Variants of a minibinder against a cyanovirin-N domain-containing protein

The target was a cyanovirin-N domain-containing protein from Dothideomycetes.

Target sequence: MKFSGALAIALATLLPAIKANFDVYRVGVSCSGICGNAEGWQVYEAEANCDNDLDWIWRDSDDVSGGKYGVRCEGDGCRRSPDVSTNDIETLEMNFNSDEYHWTFYRDREGAPLVDLDDNVIGTCYPFPATELSCGQSVGRIEGFRKLRCETTYTADDINGNRPTKRSMRHVTM

Starting binder sequence: GKLTEEELLEEIEEIRKQAEFLDRIVTSLMVDDDMDEDEDDELFEKVHEYFKDEYEKQVKILIESQ

Modelled complex:
Amino acid sequence: MKFSGALAIALATLLPAIKANFDVYRVGVSCSGICGNAEGWQVYEAEANCDNDLDWIWRDSDDVSGGKYGVRCEGDGCRRSPDVSTNDIETLEMNFNSDEYHWTFYRDREGAPLVDLDDNVIGTCYPFPATELSCGQSVGRIEGFRKLRCETTYTADDINGNRPTKRSMRHVTM
Amino acid sequence: GKLTEEELLEEIEEIRKQAEFLDRIVTSLMVDDDMDEDEDDELFEKVHEYFKDEYEKQVKILIESQ
């Protein structure tokens, strides 16, 4: 009886590849006064909702080199608006913590690659819009639009677990 | 309608969680990698004072609506 061949094939096709993914959201915070034009980016494992919304925003910046963590986005699709197309994101540079978590998406390169600082392809991203994230009520709101899904070997948990450890992580009590 | 005592306490807790959540969000956007510890502490205190005040205002509004 030759079970091992068929079982091995089935196991290989059923096992998840070492690939993972994360979803990139353009987000903003609305509150009276201190929020100003507080906009940035969040990274989720899948479609975000108000039960799993994150308490950290990566800043939106034109310069995310070196130790300047954040996200640089180029193209009309970058705006936090229901009226823009996620197809119009031309470049998305993400510096989440260190050189090992510093990657750039290029829409117009062959294969729409996600590349590291040495220009090695580590994945790809594609437009992946979803229903608007909108959470909060009386004190303020966080609002966001999913822009891209990036397929790579990294997860949202990898990214969020390696975010900078500043005083913003200390316990807040009201 | 009017909330029960248990329901009112749950609403207050939700306001508190929202304020604490937004405090962390706003702080995360304002922290600069080059910020020294004194600047970091000053920023944190200003953001905390703002959201603590907003929390207290919203709780007061909720209680007075009953």

All structures and outcomes here were computed predictions, with no laboratory measurement behind them.

1. The first variant changed the binder's glutamate 54 to lysine in helix 2, where Glu54 grazed the target's Ser32 and Val139. In the model, this appeared to leave the binder worse at binding, so the starting design stayed. The variant could not be placed reliably on the target, leaving no contacts to explain the loss.

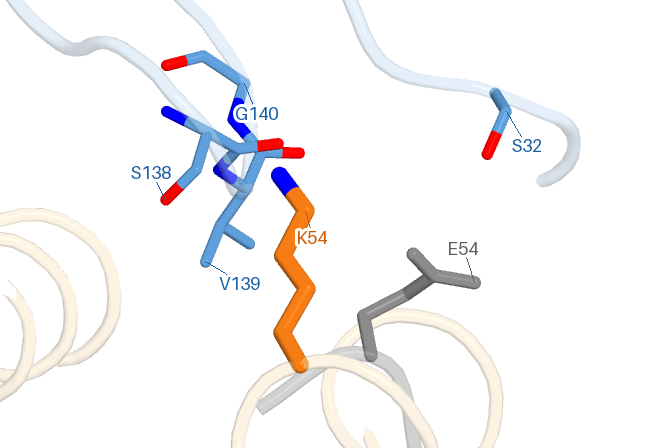
Glutamate 54 (gray) to lysine (orange), overlaid on the earlier pose, with target Ser32, Ser138, Val139 and Gly140 in blue. In every panel, a dashed line is a polar contact in that particular model; some don't hold up in repeat predictions, and the text doesn't count them.

2. Phenylalanine 21 to lysine, in helix 1, replaced a ring lying against the target's Asp53, Leu54, Asp55 and Ile142. The model expected improved binding, making this the best design so far. Lys21 still met target Asp55 and Ile142, and binder Gln58 gained a hydrogen bond to target Ser138. A positive side chain probably suited this acidic patch better than an aromatic ring.

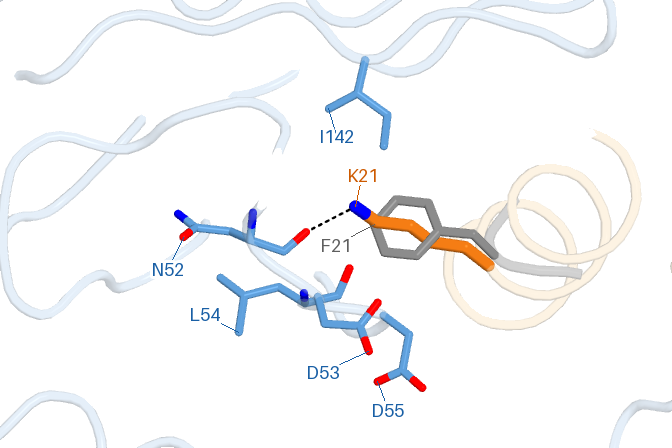
Phenylalanine 21 to lysine, with target Asp53, Leu54, Asp55 and Ile142.

3. Glutamine 18 to glutamate altered a helix 1 residue that skimmed the target's Gly136, Gln137 and Gly140. With it in place, predicted binding was about the same as for the best design so far, and it was not kept. Glu18 hydrogen-bonded to target Ser138 and the backbone from Ser138 to Gly140. Binder Gln58 lost its bond to that serine, perhaps cancelling the gain.

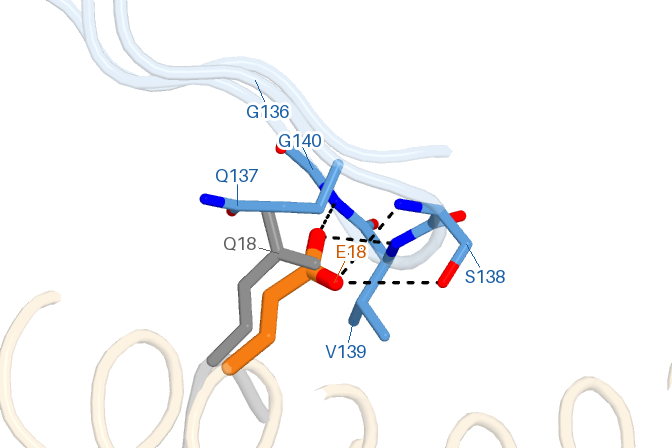
Glutamine 18 to glutamate, with target residues Gly136 through Gly140.

4. Aspartate 40 to threonine came with glutamine 58 to aspartate, both in helix 2. Asp40 had brushed target Arg170, and Gln58 had hydrogen-bonded to target Ser138. The modelled binder appeared no better or worse, and neither substitution was retained. Thr40 grazed target Lys166, while Asp58 bonded to target Ser138 and the Val139 backbone, apparently preserving the glutamine's polar role.

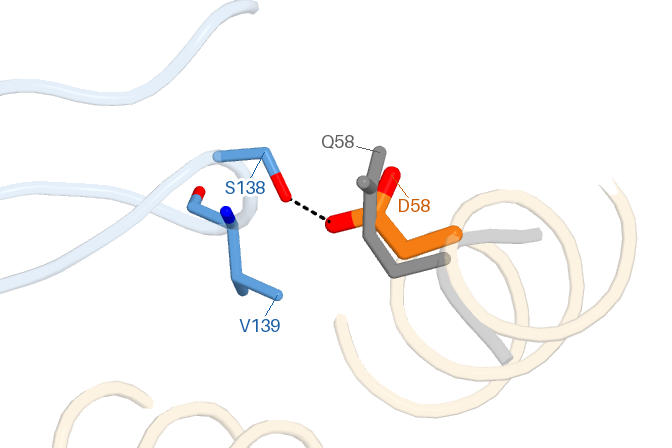
Glutamine 58 to aspartate, with target Ser138 and Val139.

5. Glutamine 58 to tyrosine replaced the same partner of target Ser138. Given this substitution, the model expected greatly diminished binding, and Gln58 stayed. Tyr58 found no lasting contact, the binder shifted, and its Glu20 lost a hydrogen bond to the backbone of target Met174. The bulky ring probably could not meet the serine as glutamine or aspartate had.

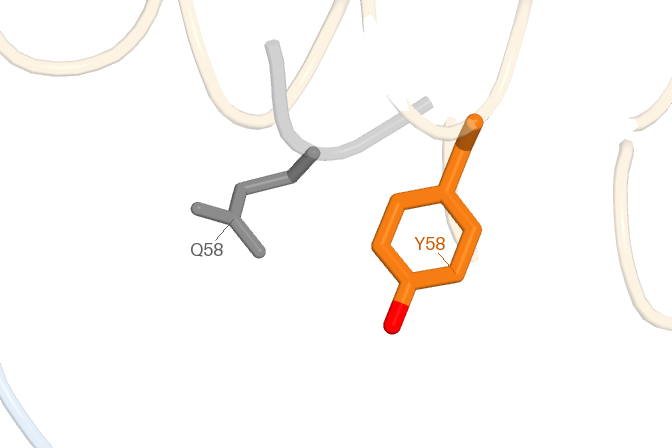
Glutamine 58 to tyrosine, with the earlier binder overlaid on the new pose and no target residue near enough to draw.

6. Glutamate 14 to lysine in helix 1 accompanied phenylalanine 44 to arginine in helix 2. Glu14 had just reached target Gln137, and Phe44 had rested on target Arg170 and Val172. With both in place, predicted binding was stronger, giving a new best design so far. Lys14 settled against target Gln137, and Arg44 hydrogen-bonded to the backbone of target Arg167 despite nearby positive charges. Binder Gln18 also gained a bond to the backbone of target Cys135. Either substitution, or both, could have been responsible.

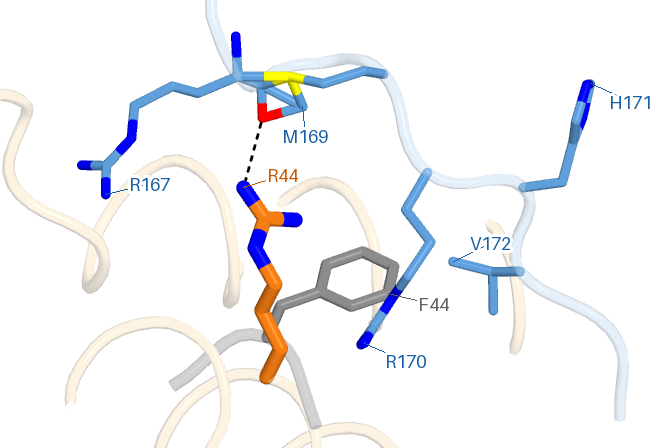
Phenylalanine 44 to arginine, with target Arg167, Arg170 and Val172.

7. Histidine 48 to phenylalanine was paired with phenylalanine 51 to tryptophan in helix 2. Both old residues touched target Met174, and Phe51 also met target Cys31, Ile34 and Cys35. In the model, the pair appeared to make little difference, and it was set aside. Phe48 lay against target Val172 and Met174, and Trp51 against target Val29 and Cys31, suggesting an even exchange of hydrophobic contacts.

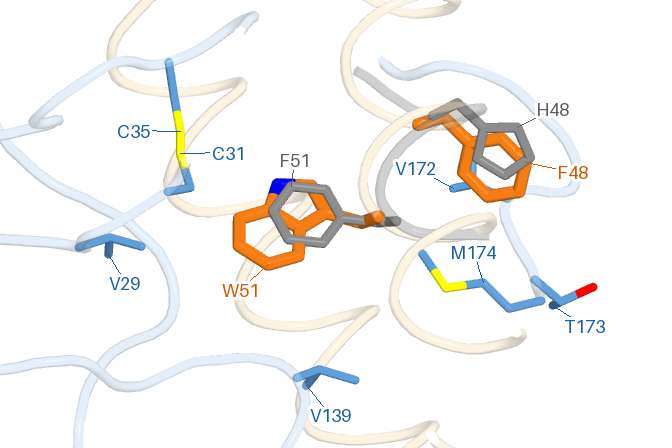
Histidine 48 to phenylalanine and phenylalanine 51 to tryptophan, with target Val29, Cys31, Val172 and Met174.

8. Alanine 19 to leucine changed a helix 1 residue seated against the target's Val139 and Met174. The model expected much poorer binding, so Ala19 remained. Leu19 kept only the valine contact, and binder Gln18 lost hydrogen bonds to the target backbone at Cys135 and Gly140. The larger side chain probably held the helix away from this surface.

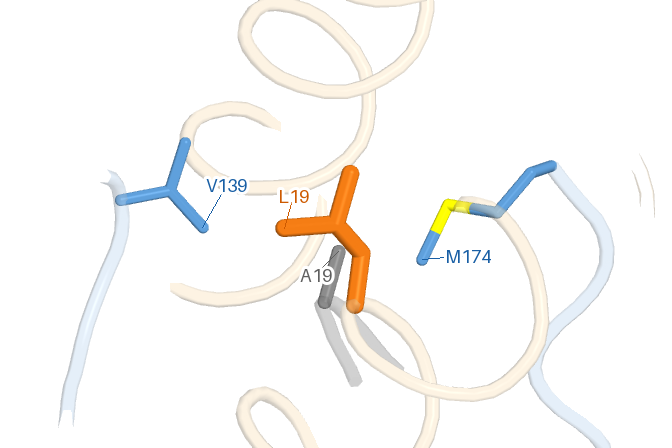
Alanine 19 to leucine, with target Val139 and Met174.

9. Alanine 19 to valine altered the same contact with target Val139 and Met174. With valine in place, predicted binding was weaker, and alanine again stayed. Val19 touched both partners, yet binder Gln18 lost the same hydrogen bonds. The milder penalty than with leucine suggested that added bulk was the problem.

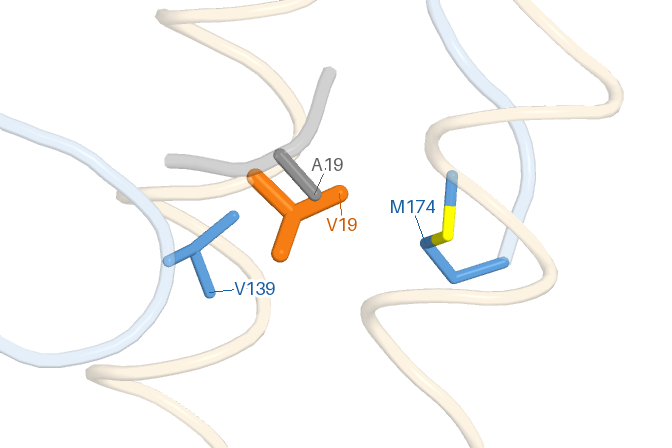
Alanine 19 to valine, with target Val139 and Met174.

10. Aspartate 23 to serine shortened a helix 1 side chain resting on the target's Val172 and Met174. The modelled binder seemed neither better nor worse, and the substitution was dropped. Ser23 only brushed those residues, so the aspartate's contacts had probably contributed little.

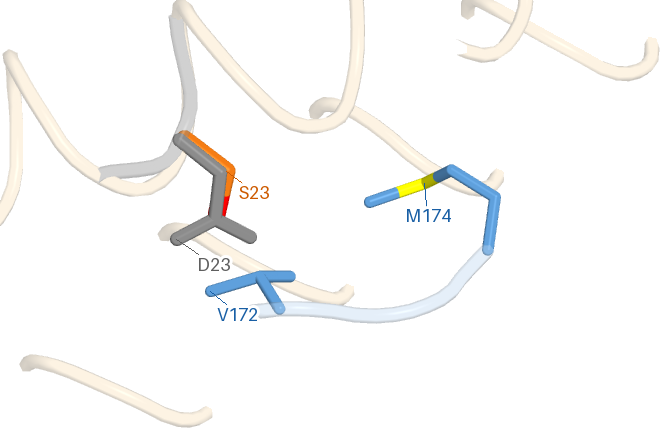
Aspartate 23 to serine, with target Val172 and Met174.

11. Aspartate 33 to glutamine fell in the loop between the binder's helices, where Asp33 lightly touched target Gly67. The model expected essentially unaltered binding, and Asp33 stayed. Gln33 hydrogen-bonded to that glycine's backbone, while binder Arg44 lost contact with target Arg170. A bond made from a loop may have gained little over bonding to water.

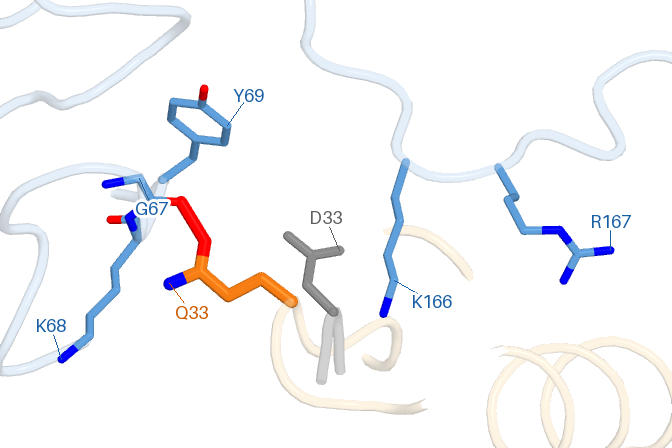
Aspartate 33 to glutamine, with target Gly67, Tyr69 and Lys166.

12. Valine 31 to glutamate changed another binder loop residue, whose backbone hydrogen-bonded to target Arg59. Computed binding roughly matched the best design so far, which stood. Glu31 lacked that bond and merely grazed target Lys166, suggesting that little depended on this position.

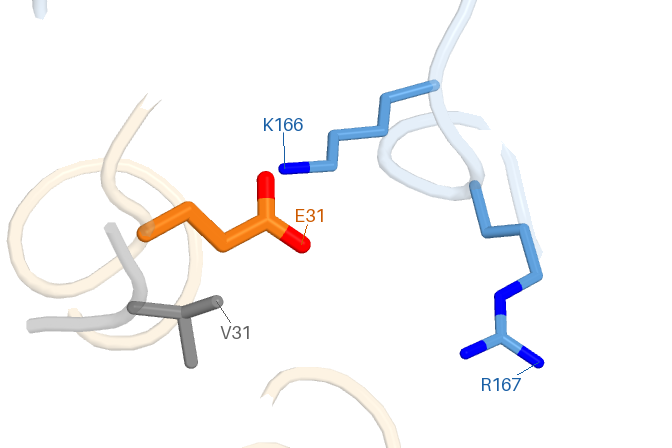
Valine 31 to glutamate, with target Lys166 and Arg167.

13. Aspartate 40 to glutamine replaced a helix 2 residue that by then formed a salt bridge with target Arg167. In the model, this appeared to leave the binder better at binding, and it was carried forward. Gln40 had no persistent target partner, so its own contacts did not explain the gain. Elsewhere, binder Lys21 gained a hydrogen bond to the backbone of target Leu54, and binder Val26 reached target Val29. The benefit may have been indirect, and charge removal had brought none in variant 4, though that variant also changed Gln58.

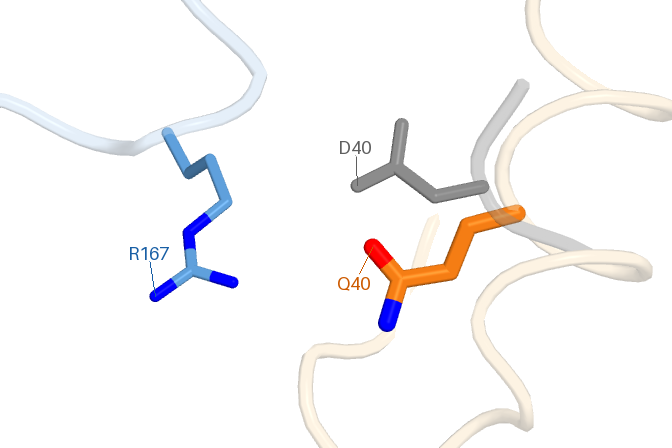
Aspartate 40 to glutamine, with target Arg167.

14. Lysine 21 to methionine in helix 1 came with tyrosine 50 to asparagine in helix 2. Lys21 had formed a salt bridge with target Asp53, besides bonding to target Leu54. Tyr50 had lain along the target's Cys31 to Ile34 loop, hydrogen-bonding to its Ser32 and Gly33. The model expected sharply diminished binding, and neither substitution was kept. Met21 touched target Asp53 and Asp55 without pairing charges, and Asn50 engaged only target Ile34. Losing either set of polar contacts could have accounted for the drop.

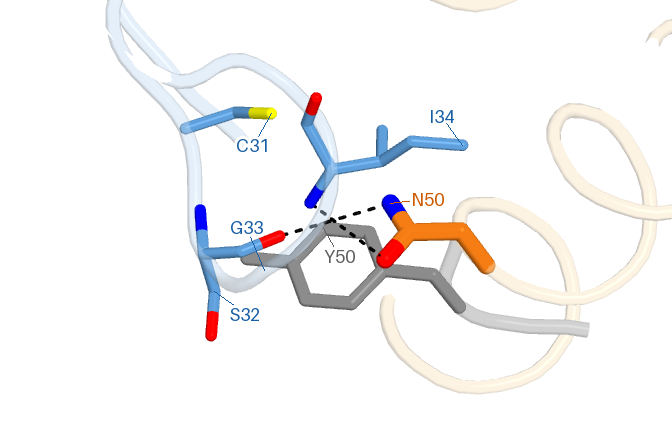
Tyrosine 50 to asparagine, with target Cys31, Ser32, Gly33 and Ile34.

15. Alanine 19 to tyrosine joined isoleucine 25 to valine in helix 1. Ala19 had met target Val139 and Met174, and Ile25 target Asp55 and Ile57. With both in place, predicted binding was far weaker, and the pair was discarded. Both positions kept their partners and Val25 added target Ile142, but binder Lys14 and Gln18 lost contacts along the target's Gly136 to Val139 stretch. Crowding at position 19 would fit the earlier variants, although its effect was not isolated here.

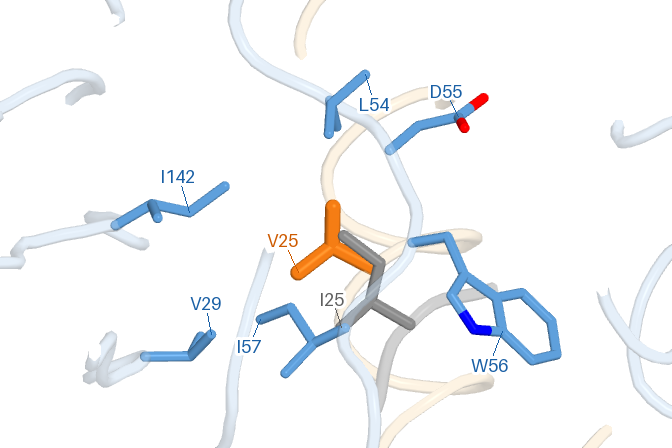
Isoleucine 25 to valine, with target Asp55, Ile57 and Ile142.

16. Threonine 27 to phenylalanine in helix 1 accompanied glutamate 37 to aspartate in helix 2. Thr27 had skimmed target Ser168, and Glu37 had formed a salt bridge with target Arg167. The modelled binder appeared no better or worse, and the pair was not adopted. Phe27 rested against the serine while Asp37 held no stable contact, so gain and loss may have balanced.

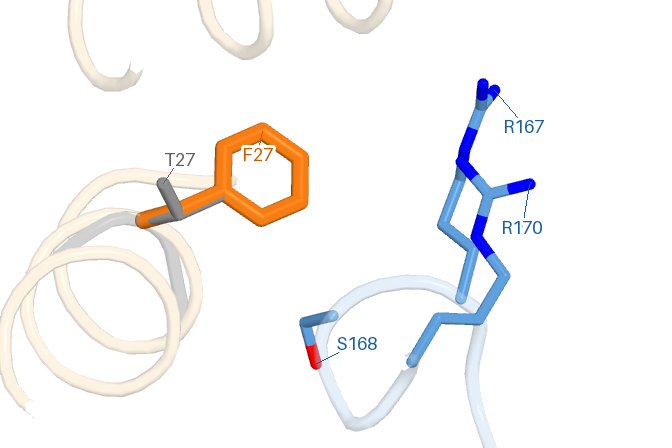
Threonine 27 to phenylalanine, with target Arg167, Ser168 and Arg170.

The best design overall was variant 13, which combined glutamate 14 to lysine, phenylalanine 21 to lysine, aspartate 40 to glutamine and phenylalanine 44 to arginine. Its predicted binding was far better than the starting design's, and its interface was modelled with confidence.

Final binder sequence: GKLTEEELLEEIEKIRKQAEKLDRIVTSLMVDDDMDEDEQDELREKVHEYFKDEYEKQVKILIESQ

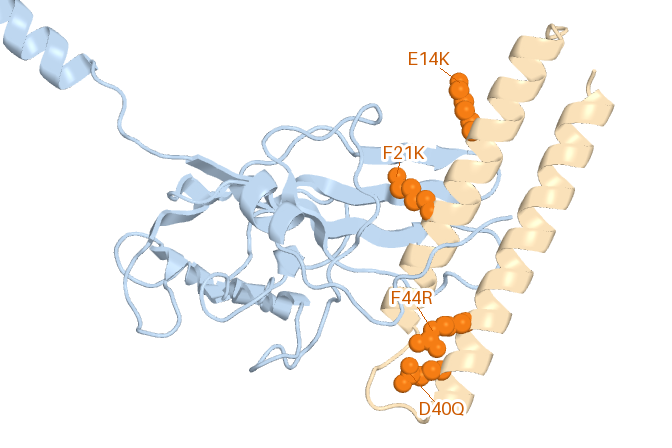
The final complex, with the target in pale blue, the binder in pale orange and side chains that differ from the start as orange spheres.

On helix 1, the predictions favored a small residue at position 19, against the target's Val139 and Met174, and lysine at position 21, facing its acidic Asp53 and Asp55. Around these, binder Gln18 and Glu20 bonded to the target backbone, while binder Leu22, Ile25, Val26 and Leu29 covered a hydrophobic surface including target Val29, Ile57 and Ile142.

On helix 2, they favored a modestly sized hydrogen-bonding residue at position 58 for target Ser138, and glutamate over lysine at position 54. Support for Tyr50 along the target's Cys31 to Ile34 loop, and for binder Lys14 with Arg44, came only from paired substitutions. Binder positions 23, 31 and 33 tolerated the changes tried, and extra hydrogen bonds alone did not ensure better predicted binding. The clearest things to avoid were anything larger than alanine at position 19, a bulky ring at position 58, and giving up Lys21 and Tyr50 together.